# An antibody Fv against the molybdopterin synthase sulfur carrier subunit

This site posed a problem of mixed chemistry: one binder had to cover largely hydrophobic strands, meet a positively charged helical edge and accommodate a glycine-rich tail. The target was the bacterial molybdopterin synthase sulfur carrier subunit. Structures and outcomes alike were computed, with no affinity measurements behind them.

Target sequence: MVEAKVQFFGPVRGIVRKKEQIVVLDDGATLRGLLEELGRSNGPEFQCYIVVEGATLNPALLVALNGQSVDRIQNLDTPLPHGSVVDVMLAVPIKGG

Starting Fv: VH: QVQLVETGGGLVQPGGSLRLSCEASEIPFSLVLDTWVRQAPGKGLEWVSLIANRGLTILSDSLKGRFTVSRDNSKNTMNLEMNSLRAGDTAVYYCARFEFSADGLTVVWGQGTTVTVSS VL: AIQLTQSPSSLSASVGDRVTITCQATHDVIGLYNWYQQKPGKAPKLLIYDASTLQTGVPSRFSGSGFGTTFTFTISSLQPEDIATYFCHQLTFLPAIFGPGTKVEIK

Structure prediction before any mutation:
């Protein structure tokens, strides 16, 4: 099993209503698999930003793996080391007014 | 650690224009939010704008139509175009980088550049 | 839109005193709450992020706590170098506003 800690920063917290989430995945799990699980577990407003079968990440979704931004990620199938820390942000307005 | 330097402040008449630039010493490896924040004399801090690594630019609603923010990656700068300036825009303008890493949050501020709008 | 209030607006205390500043938000910010110190003529400096996490290199006399919409910032034993204005700041909702500030002085 691979365990990853997901940290939510900035306006995304207004959507997911949590600052972090522990995700446990099967051995050989990838960043794509992690992101799909986050989409399934955090409701439809968040899910619409997640990569779906062959699509690239929504430009508004920002992800870092172990402190390194993945804005050049063309291969979401990179295996996750056990104990990975994944940072997630959304760069869109979540207006209160 | 990244260093931020603001330039472009000065004295300008009401209705005038200025362009501020924030030059960063490093391209980020982690997720960042680059911001403009201003502080009028004797007042608190007011958020102006936000640019993520790759994403939308977001301006304070009260400043839309007069201000624009952009990033020039070839010069590693964030720019604030200010038009139709008013006395109420007089402030020190800071740029700040919010950098999110596995080890937590780091916030770096520039020294600020002063904009004075006066007849 | 989200609003922040901060109390007191100013305070005067003796060296060694415990100082407490309260910030209140109109919306639950899910802990994404920062505290900054600003000395005259200088840019702000981050002291505490995410409600209670002390920034590296910040003295342990500074602390933060809170949940939901109410957050506190404490200096356990005020020192002369702590004369400054202190701001709370939330980043969960846009605009990413700051509190109005609390000016701390030594008697």
């Amino acid at each position: 099993m691979v365990e990853a800690k997901v940290q939510f920063f900035g306006p995304v917290r207004g959507i997911v209503r949590k600052k972090e989430q522990i995700v446990v995945l099967d051995d050989g799990a990838t960043l794509r698999g992690l992101l799909e699980e986050l989409g399934r577990s955090n409701g439809p407003e968040f899910q619409c930003y997640i990569v779906v079968e062959g699509a690239t990440l929504n430009p508004a979704l920002l992800v870092a793996l172990n402190g390194q931004s993945v804005d050049r990620i063309q291969n979401l199938d990179t295996p996750l080391p056990h104990g990975s820390v994944v940072d997630v942000m959304l760069a869109v307005p979540i207006k209160g007014g | 650690q990244v260093q931020l330097v603001e330039t472009g402040g000065g004295l300008v008449q009401p209705g005038g224009s200025l362009r501020l630039s924030c030059e960063a010493s490093e391209i980020p490896f982690s997720l960042v939010l680059d911001t403009w924040v201003r502080q009028a004399p004797g007042k608190g801090l007011e958020w102006v704008s936000l640019i993520a690594n790759r994403g939308l630019t977001i301006l304070s609603d009260s400043l839309k139509g007069r201000f624009t923010v952009s990033r020039d990656n070839s010069k590693n700068t964030m720019n604030l175009e200010m038009n139709s300036l008013r006395a109420g825009d007089t402030a020190v303008y800071y740029c700040a980088r919010f950098e999110f890493s596995a080890d937590g949050l780091t916030v770096v501020w520039g020294q600020g550049t002063t904009v004075t709008v006066s007849s | 839109a989200i609003q922040l209030t901060q109390s007191p607006s100013s305070l005067s205390a003796s060296v060694g005193d415990r100082v407490t500043i309260t910030c209140q938000a109109t919306h639950d910010v899910i802990g994404l709450y920062n505290w900054y110190q600003q000395k005259p003529g200088k840019a702000p400096k981050l002291l505490i992020y995410d409600a209670s996490t002390l920034q590296t290199g910040v003295p342990s006399r500074f602390s933060g706590s809170g949940f939901g919409t109410t957050f506190t910032f404490t200096i356990s034993s005020l020192q002369p170098e702590d004369i400054a204005t202190y701001f709370c700041h939330q980043l969960t909702f846009l605009p990413a506003i700051f509190g109005p500030g609390t000016k701390v002085e030594i008697k």

Numbering runs sequentially along each chain. Binder residues are marked HC (heavy chain) or LC (light chain), and unmarked residues belong to the target. Each round was compared with the parent, the best design up to then.

## The strands and the helical edge

Round 1 combined HC R54Q, HC S101G and LC L91M, and scored level with the parent. HC Arg54 had rested against Leu62 and Asp71; glutamine kept Leu62 and reached Arg72 instead. The other two positions only grazed the target, before and after. The arginine's charge appeared dispensable, but the parent stayed.

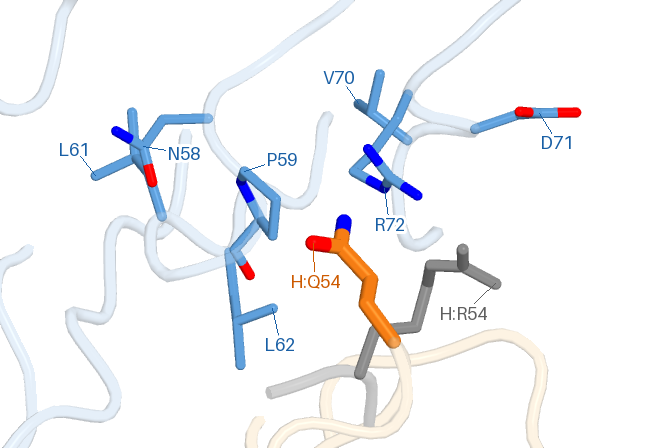
HC R54Q near Leu62, Asp71 and Arg72, with the old side chain gray, the new one orange and target residues blue. Dashes in these pictures mark polar contacts in a single prediction; the discussion ignores those that don't recur across predictions.

In round 2, HC F98G, LC L32D and LC T92Y scored below the parent. LC Asp32 replaced leucine's packing on Gly10 with a hydrogen bond to its backbone, and LC Tyr92 added one to Gly14. HC position 98 made no steady contact either way, but HC Leu31 lost Asp87 and Met89. The new polar contacts may not have repaid the lost packing.

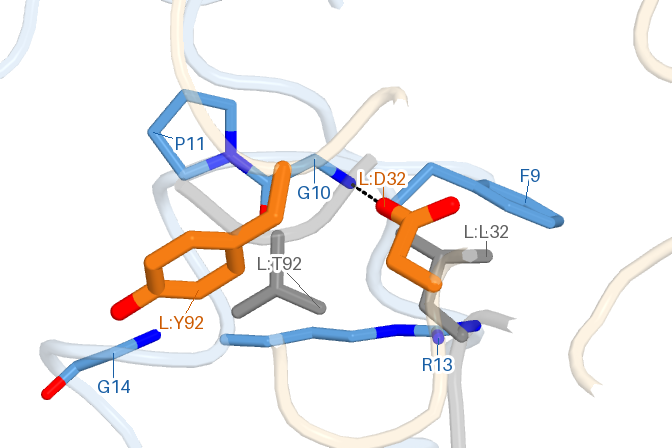
LC T92Y and LC L32D beside Gly10, Arg13 and Gly14.

## The light-chain loops

LC G31M, D50T and L94K, in round 3, scored far below the parent. No reliable pose emerged. LC Gly31 had only brushed Arg13, whereas LC Asp50 had formed a salt bridge with it and LC Leu94 had lain against Pro93. Removing an acid and adding a lysine plausibly suited this basic surface poorly.

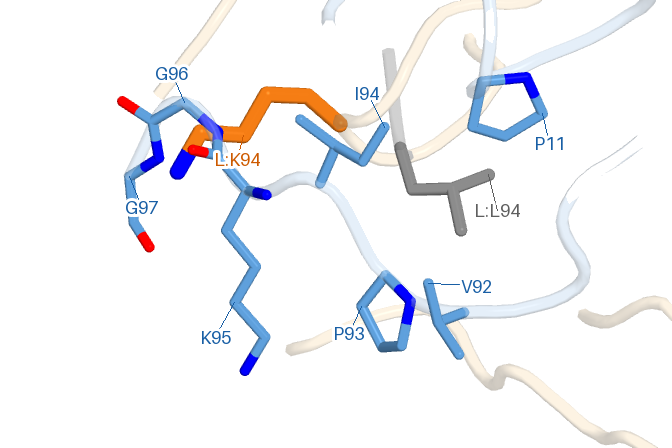
LC L94K near Pro93, Ile94 and Lys95, with the variant laid onto the parent's pose.

Round 4 paired HC R54H with LC T92V and fell far below the parent. The old residues had touched Leu62 and Asp71, and Arg13, respectively. The variant could not be placed with confidence, so no new contacts explained the drop.

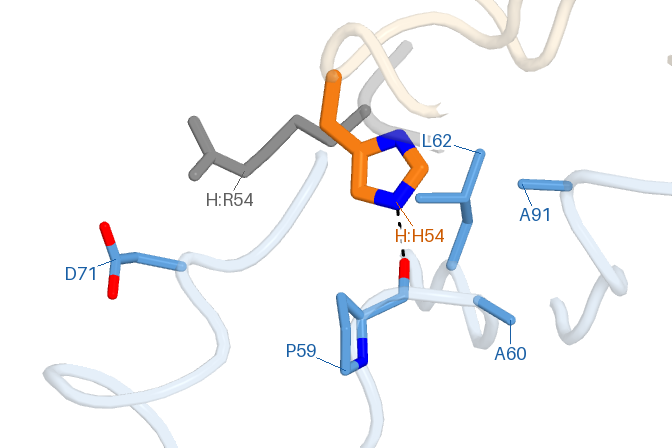
HC R54H near Pro59, Leu62 and Asp71.

With LC D50Y and L94F, round 5 scored far below the parent. Its binding mode was unresolved. Tyrosine could not reproduce the salt bridge to Arg13, and phenylalanine added bulk where leucine had met Pro93; either could have contributed.

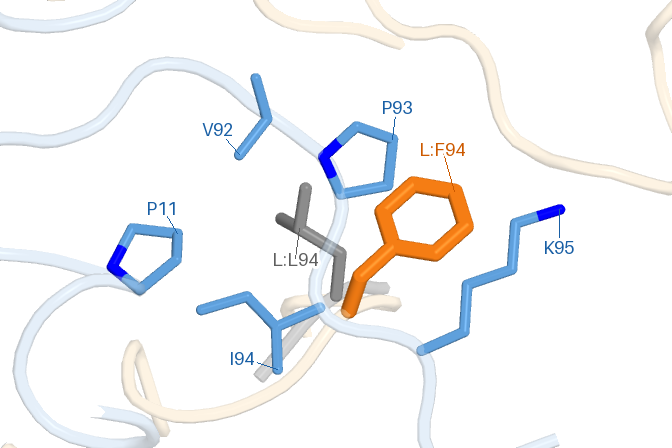
LC L94F near Val92, Pro93 and Ile94, overlaid on the parent's pose.

Round 6 tried LC I30R and D50N, and the score landed far below the parent's. Again the pose was uncertain. LC Ile30 had lain against Arg13, Arg17 and Lys18, an unpromising place for another positive charge. Asparagine preserved the shape of LC Asp50 but not its charge.

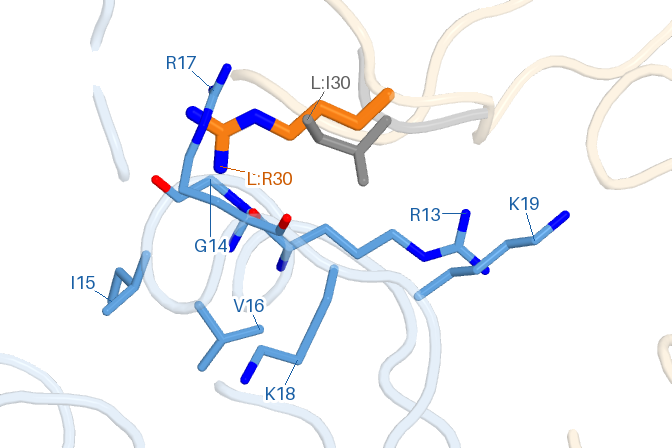
LC I30R near Arg13, Arg17 and Lys18, overlaid on the parent's pose.

HC S30G and LC G31Y left round 7 about even with the parent, which was retained. HC position 30 still skimmed Gly67 and Ser69. LC Tyr31 reached Lys19, where glycine had only brushed Arg13, and LC Phe93 picked up Gly96. These peripheral contacts brought no net gain.

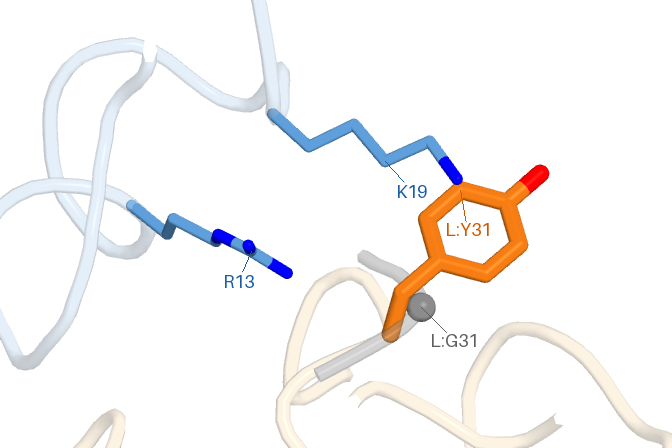
LC G31Y beside Arg13 and Lys19.

Round 8, HC R54K with LC I30A, came in below the parent. HC Lys54 lost Asp71 and hardly reached Leu62. LC Ala30 still touched Arg13 but lacked isoleucine's contacts with Arg17 and Lys18 and its backbone hydrogen bond to Arg13. Thinner packing at both positions was a likely cost.

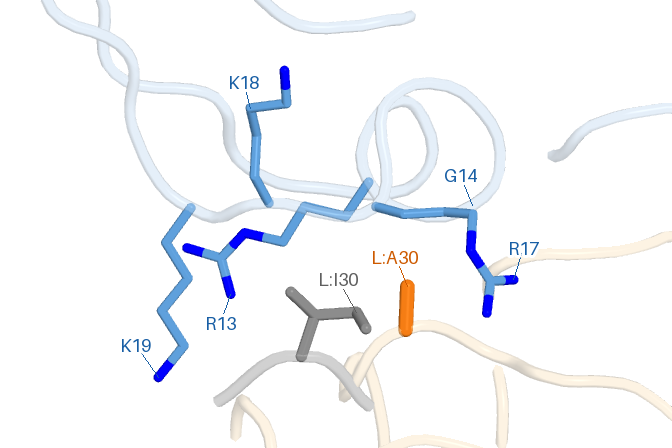
LC I30A near Arg13, Arg17 and Lys18.

For round 9, LC D50S, L91F and T92H gave a score far below the parent's. No dependable pose was found. Two rings had been introduced near Gly10, Pro11 and Arg13, and the salt bridge was gone. All four variants lacking LC Asp50 had lost their pose, which implicated its charge, although each carried other edits.

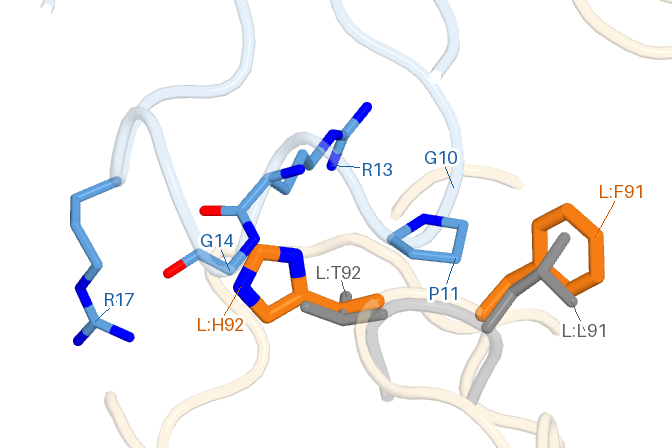
LC T92H and L91F near Gly10, Pro11 and Arg13, overlaid on the parent's pose.

Round 10 brought together LC I30L, L32D and T92Y and scored below the parent. LC Leu30 kept only its packing on Arg13. LC Asp32 again bonded to the Gly10 backbone, this time losing Arg13, while LC Tyr92 covered Arg13 and Gly14 and LC Leu94 gained Val92. As in round 2, the aspartate and tyrosine came together, so their effects were inseparable.

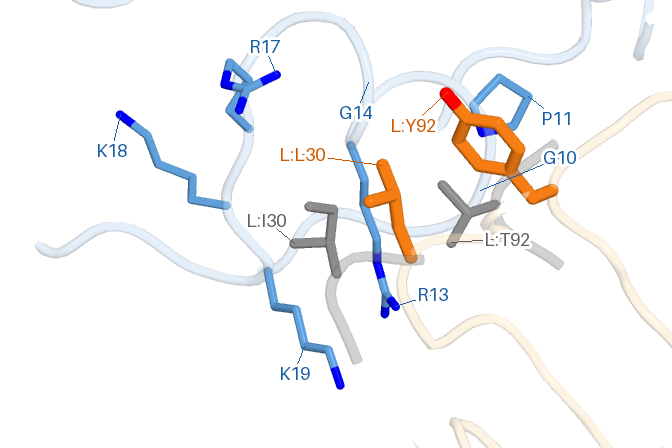
LC T92Y and I30L near Arg13, Gly14 and Arg17.

## The heavy-chain loops around Leu62

HC S30L and R54M put round 11 below the parent. HC Leu30 and HC Met54 made only glancing contacts, with Leu62 and Pro59 respectively, and the pose moved. New contacts formed along Ala91, Pro93 and Ile94, but HC Phe29 lost its backbone hydrogen bond with Ser69, and HC Leu31 left Val63 and Ala64. The greasier side chains had found little to bury themselves against.

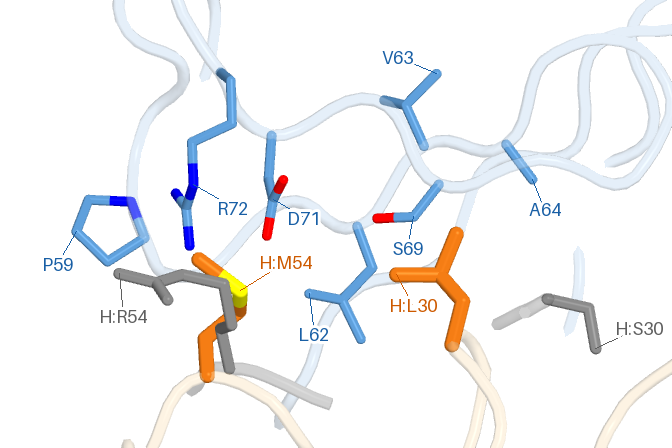
HC R54M and S30L near Pro59, Leu62 and Ser69.

Round 12, HC R54N with S101R, scored above the parent and replaced it. HC Asn54 gave up Asp71, kept Leu62 and hydrogen-bonded to the Pro59 backbone, a bond not seen with glutamine, lysine or methionine. The short amide probably suited that distance, though it was never tested alone. HC Arg101, like the serine, hardly met the target. LC Leu32 gained Phe9, while HC Leu31 lost Val63, Ser69 and Asp87.

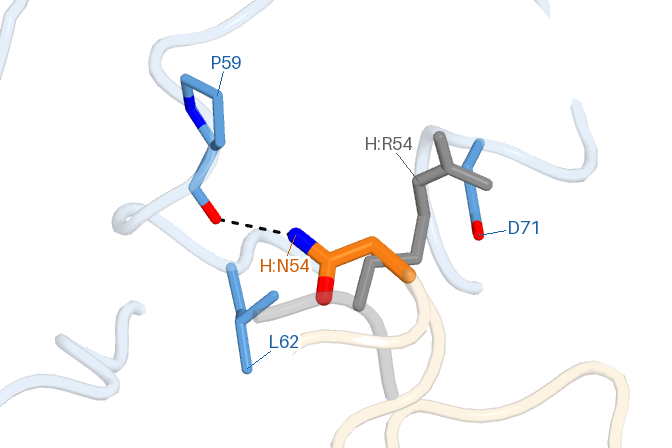
HC R54N beside Pro59, Leu62 and Asp71.

In round 13, HC L56I and LC H27F scored on a par with the new parent and were dropped. HC Ile56 added Pro59 to leucine's contact with Ala91. LC Phe27 settled on Gly96 and Gly97, which histidine had only skimmed, and LC Phe93 gained Gly14 and Lys95. The loss of a salt bridge between LC Asp50 and Lys19 may have offset this packing.

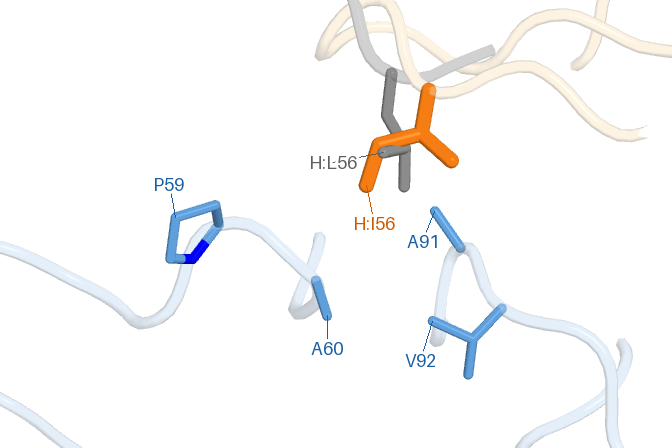
HC L56I near Pro59, Ala91 and Val92.

## The C-terminal tail and the neighboring strands

Round 14 made HC F100M, LC D28N and LC F93Y, with no real change in score, so the parent stood. HC Met100 held Phe9 but exchanged Met89 for Asp87. LC Asn28 lost the salt bridge to Arg17, and the one from LC Asp50 to Lys19 also disappeared. LC Tyr93, however, hydrogen-bonded to Arg17 and spread over Gly14 and Ile94 through Gly96, where phenylalanine had only grazed Gly96. Gains and losses seemed to cancel.

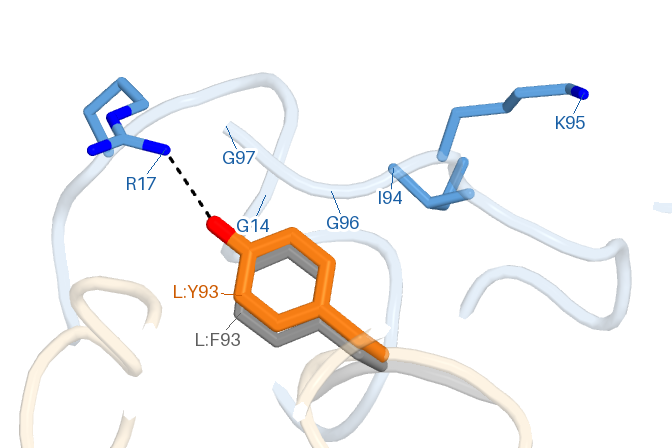
LC F93Y beside Gly14, Arg17 and Ile94 through Gly97.

HC F29P, HC N53E and LC T92Y lifted round 15 above the parent, and all three were carried forward. The pose shifted. HC Pro29, lacking an amide hydrogen, no longer bonded to Ser69, and HC Glu53 lay on Leu62, where asparagine had only brushed Ser69. LC Tyr92 left threonine's partner, Arg13, for Pro11, Gly14 and Ile94, pairing backbone to backbone with Ile94.

HC Leu31 gained Phe9 and Asp87, and HC Leu50 gained Pro93, while LC Asp28 lost Arg17 and LC Ile30 lost its hydrogen bond to Arg13. Unlike in rounds 2 and 10, the tyrosine came with LC Leu32 intact and a new pose, so its value may have depended on context.

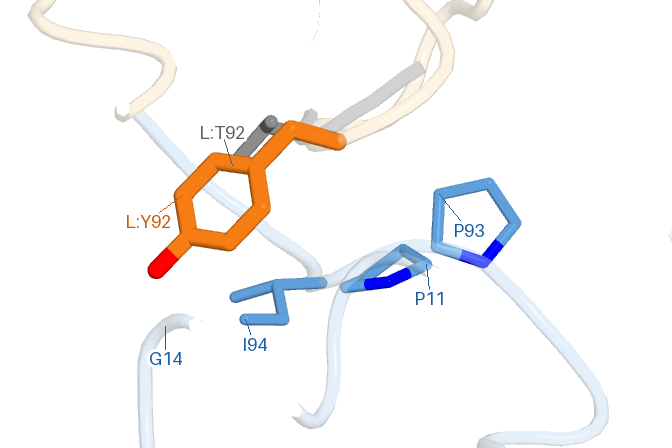
LC T92Y beside Pro11, Gly14 and Ile94, with the old binder laid onto the new pose.

Round 16 tested HC E53D and R101L, which scored far below the parent. HC Asp53, one methylene shorter, left Leu62 and hydrogen-bonded to Ser69; HC position 101 only grazed Phe9 with either residue. LC Leu94 gained Val92, but HC Leu50, Ala52 and Leu56 lost Pro93, Ala91 and Val92 respectively. That loosening along the tail may explain the drop, though neither edit could be singled out.

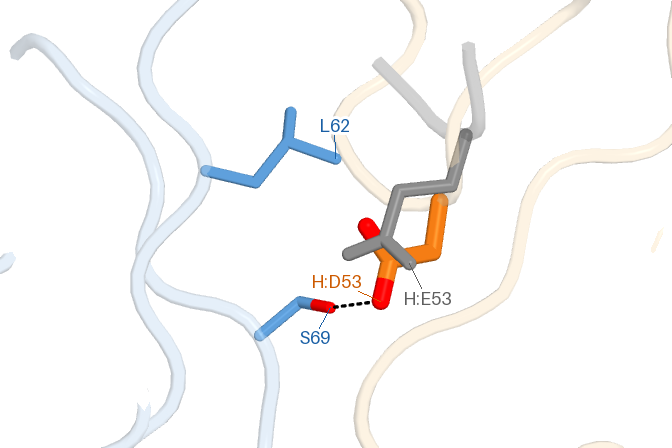
HC E53D beside Leu62 and Ser69.

In round 17, HC I58V and LC F93L scored above the parent and were kept. HC Val58 still met Val92, and LC Leu93 retained Ile94 and Gly96 while releasing Gly97. HC Leu56 regained Ala91, and LC Leu94 added Ile94 and Lys95. The smaller side chains may have let their neighbors settle against the tail.

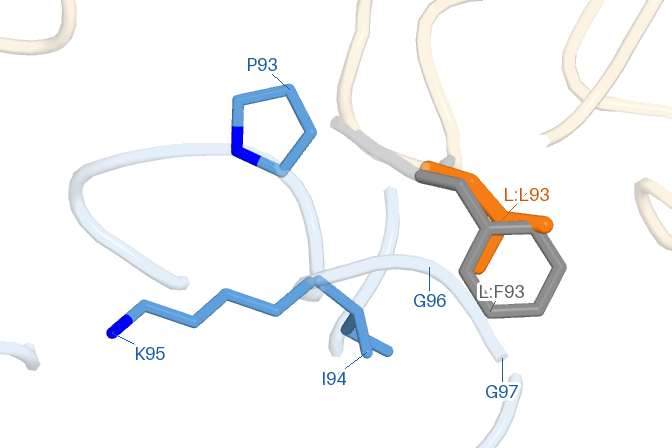
LC F93L near Ile94, Gly96 and Gly97.

## The whole interface

The round 17 design was the best overall, scoring far above the start with a confidently predicted interface. It carried HC F29P, N53E, R54N, I58V and S101R, with LC T92Y and F93L.

Final Fv: VH: QVQLVETGGGLVQPGGSLRLSCEASEIPPSLVLDTWVRQAPGKGLEWVSLIAENGLTVLSDSLKGRFTVSRDNSKNTMNLEMNSLRAGDTAVYYCARFEFRADGLTVVWGQGTTVTVSS VL: AIQLTQSPSSLSASVGDRVTITCQATHDVIGLYNWYQQKPGKAPKLLIYDASTLQTGVPSRFSGSGFGTTFTFTISSLQPEDIATYFCHQLYLLPAIFGPGTKVEIK

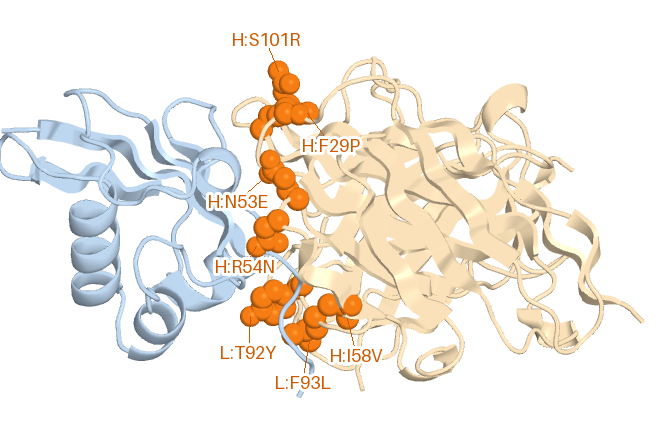
The final complex, with the target pale blue, the binder pale orange and side chains that differ from the start as orange spheres.

The predictions favored hydrophobic cover on the strands, with HC Leu31 over Phe9, Leu62, Ala64 and Met89, and HC Phe100 over Phe9 and Met89. Beside them, they favored polar residues of suitable length: HC Asn54 bonding to the Pro59 backbone, and HC Glu53, which in the final model bonded to Ser69. At the helical edge, they favored an acid at LC position 50 facing Arg13, flanked by nonpolar LC Ile30 and Leu32.

Along the tail, the preference was for modest aliphatic side chains: HC Leu50, Ala52, Leu56 and Val58 on Ala91 through Pro93, and LC Leu91, Leu93 and Leu94 on Pro93 through Gly96. LC Tyr92 spanned Pro11, Gly14 and Ile94, and both it and LC Leu94 paired with the tail's backbone.

Since edits always came in groups, these preferences remained inferences. The predictions argued most consistently against removing the charge of LC Asp50, and more tentatively against replacing LC Ile30, putting an acid at LC position 32, or giving up packing for a lone hydrogen bond.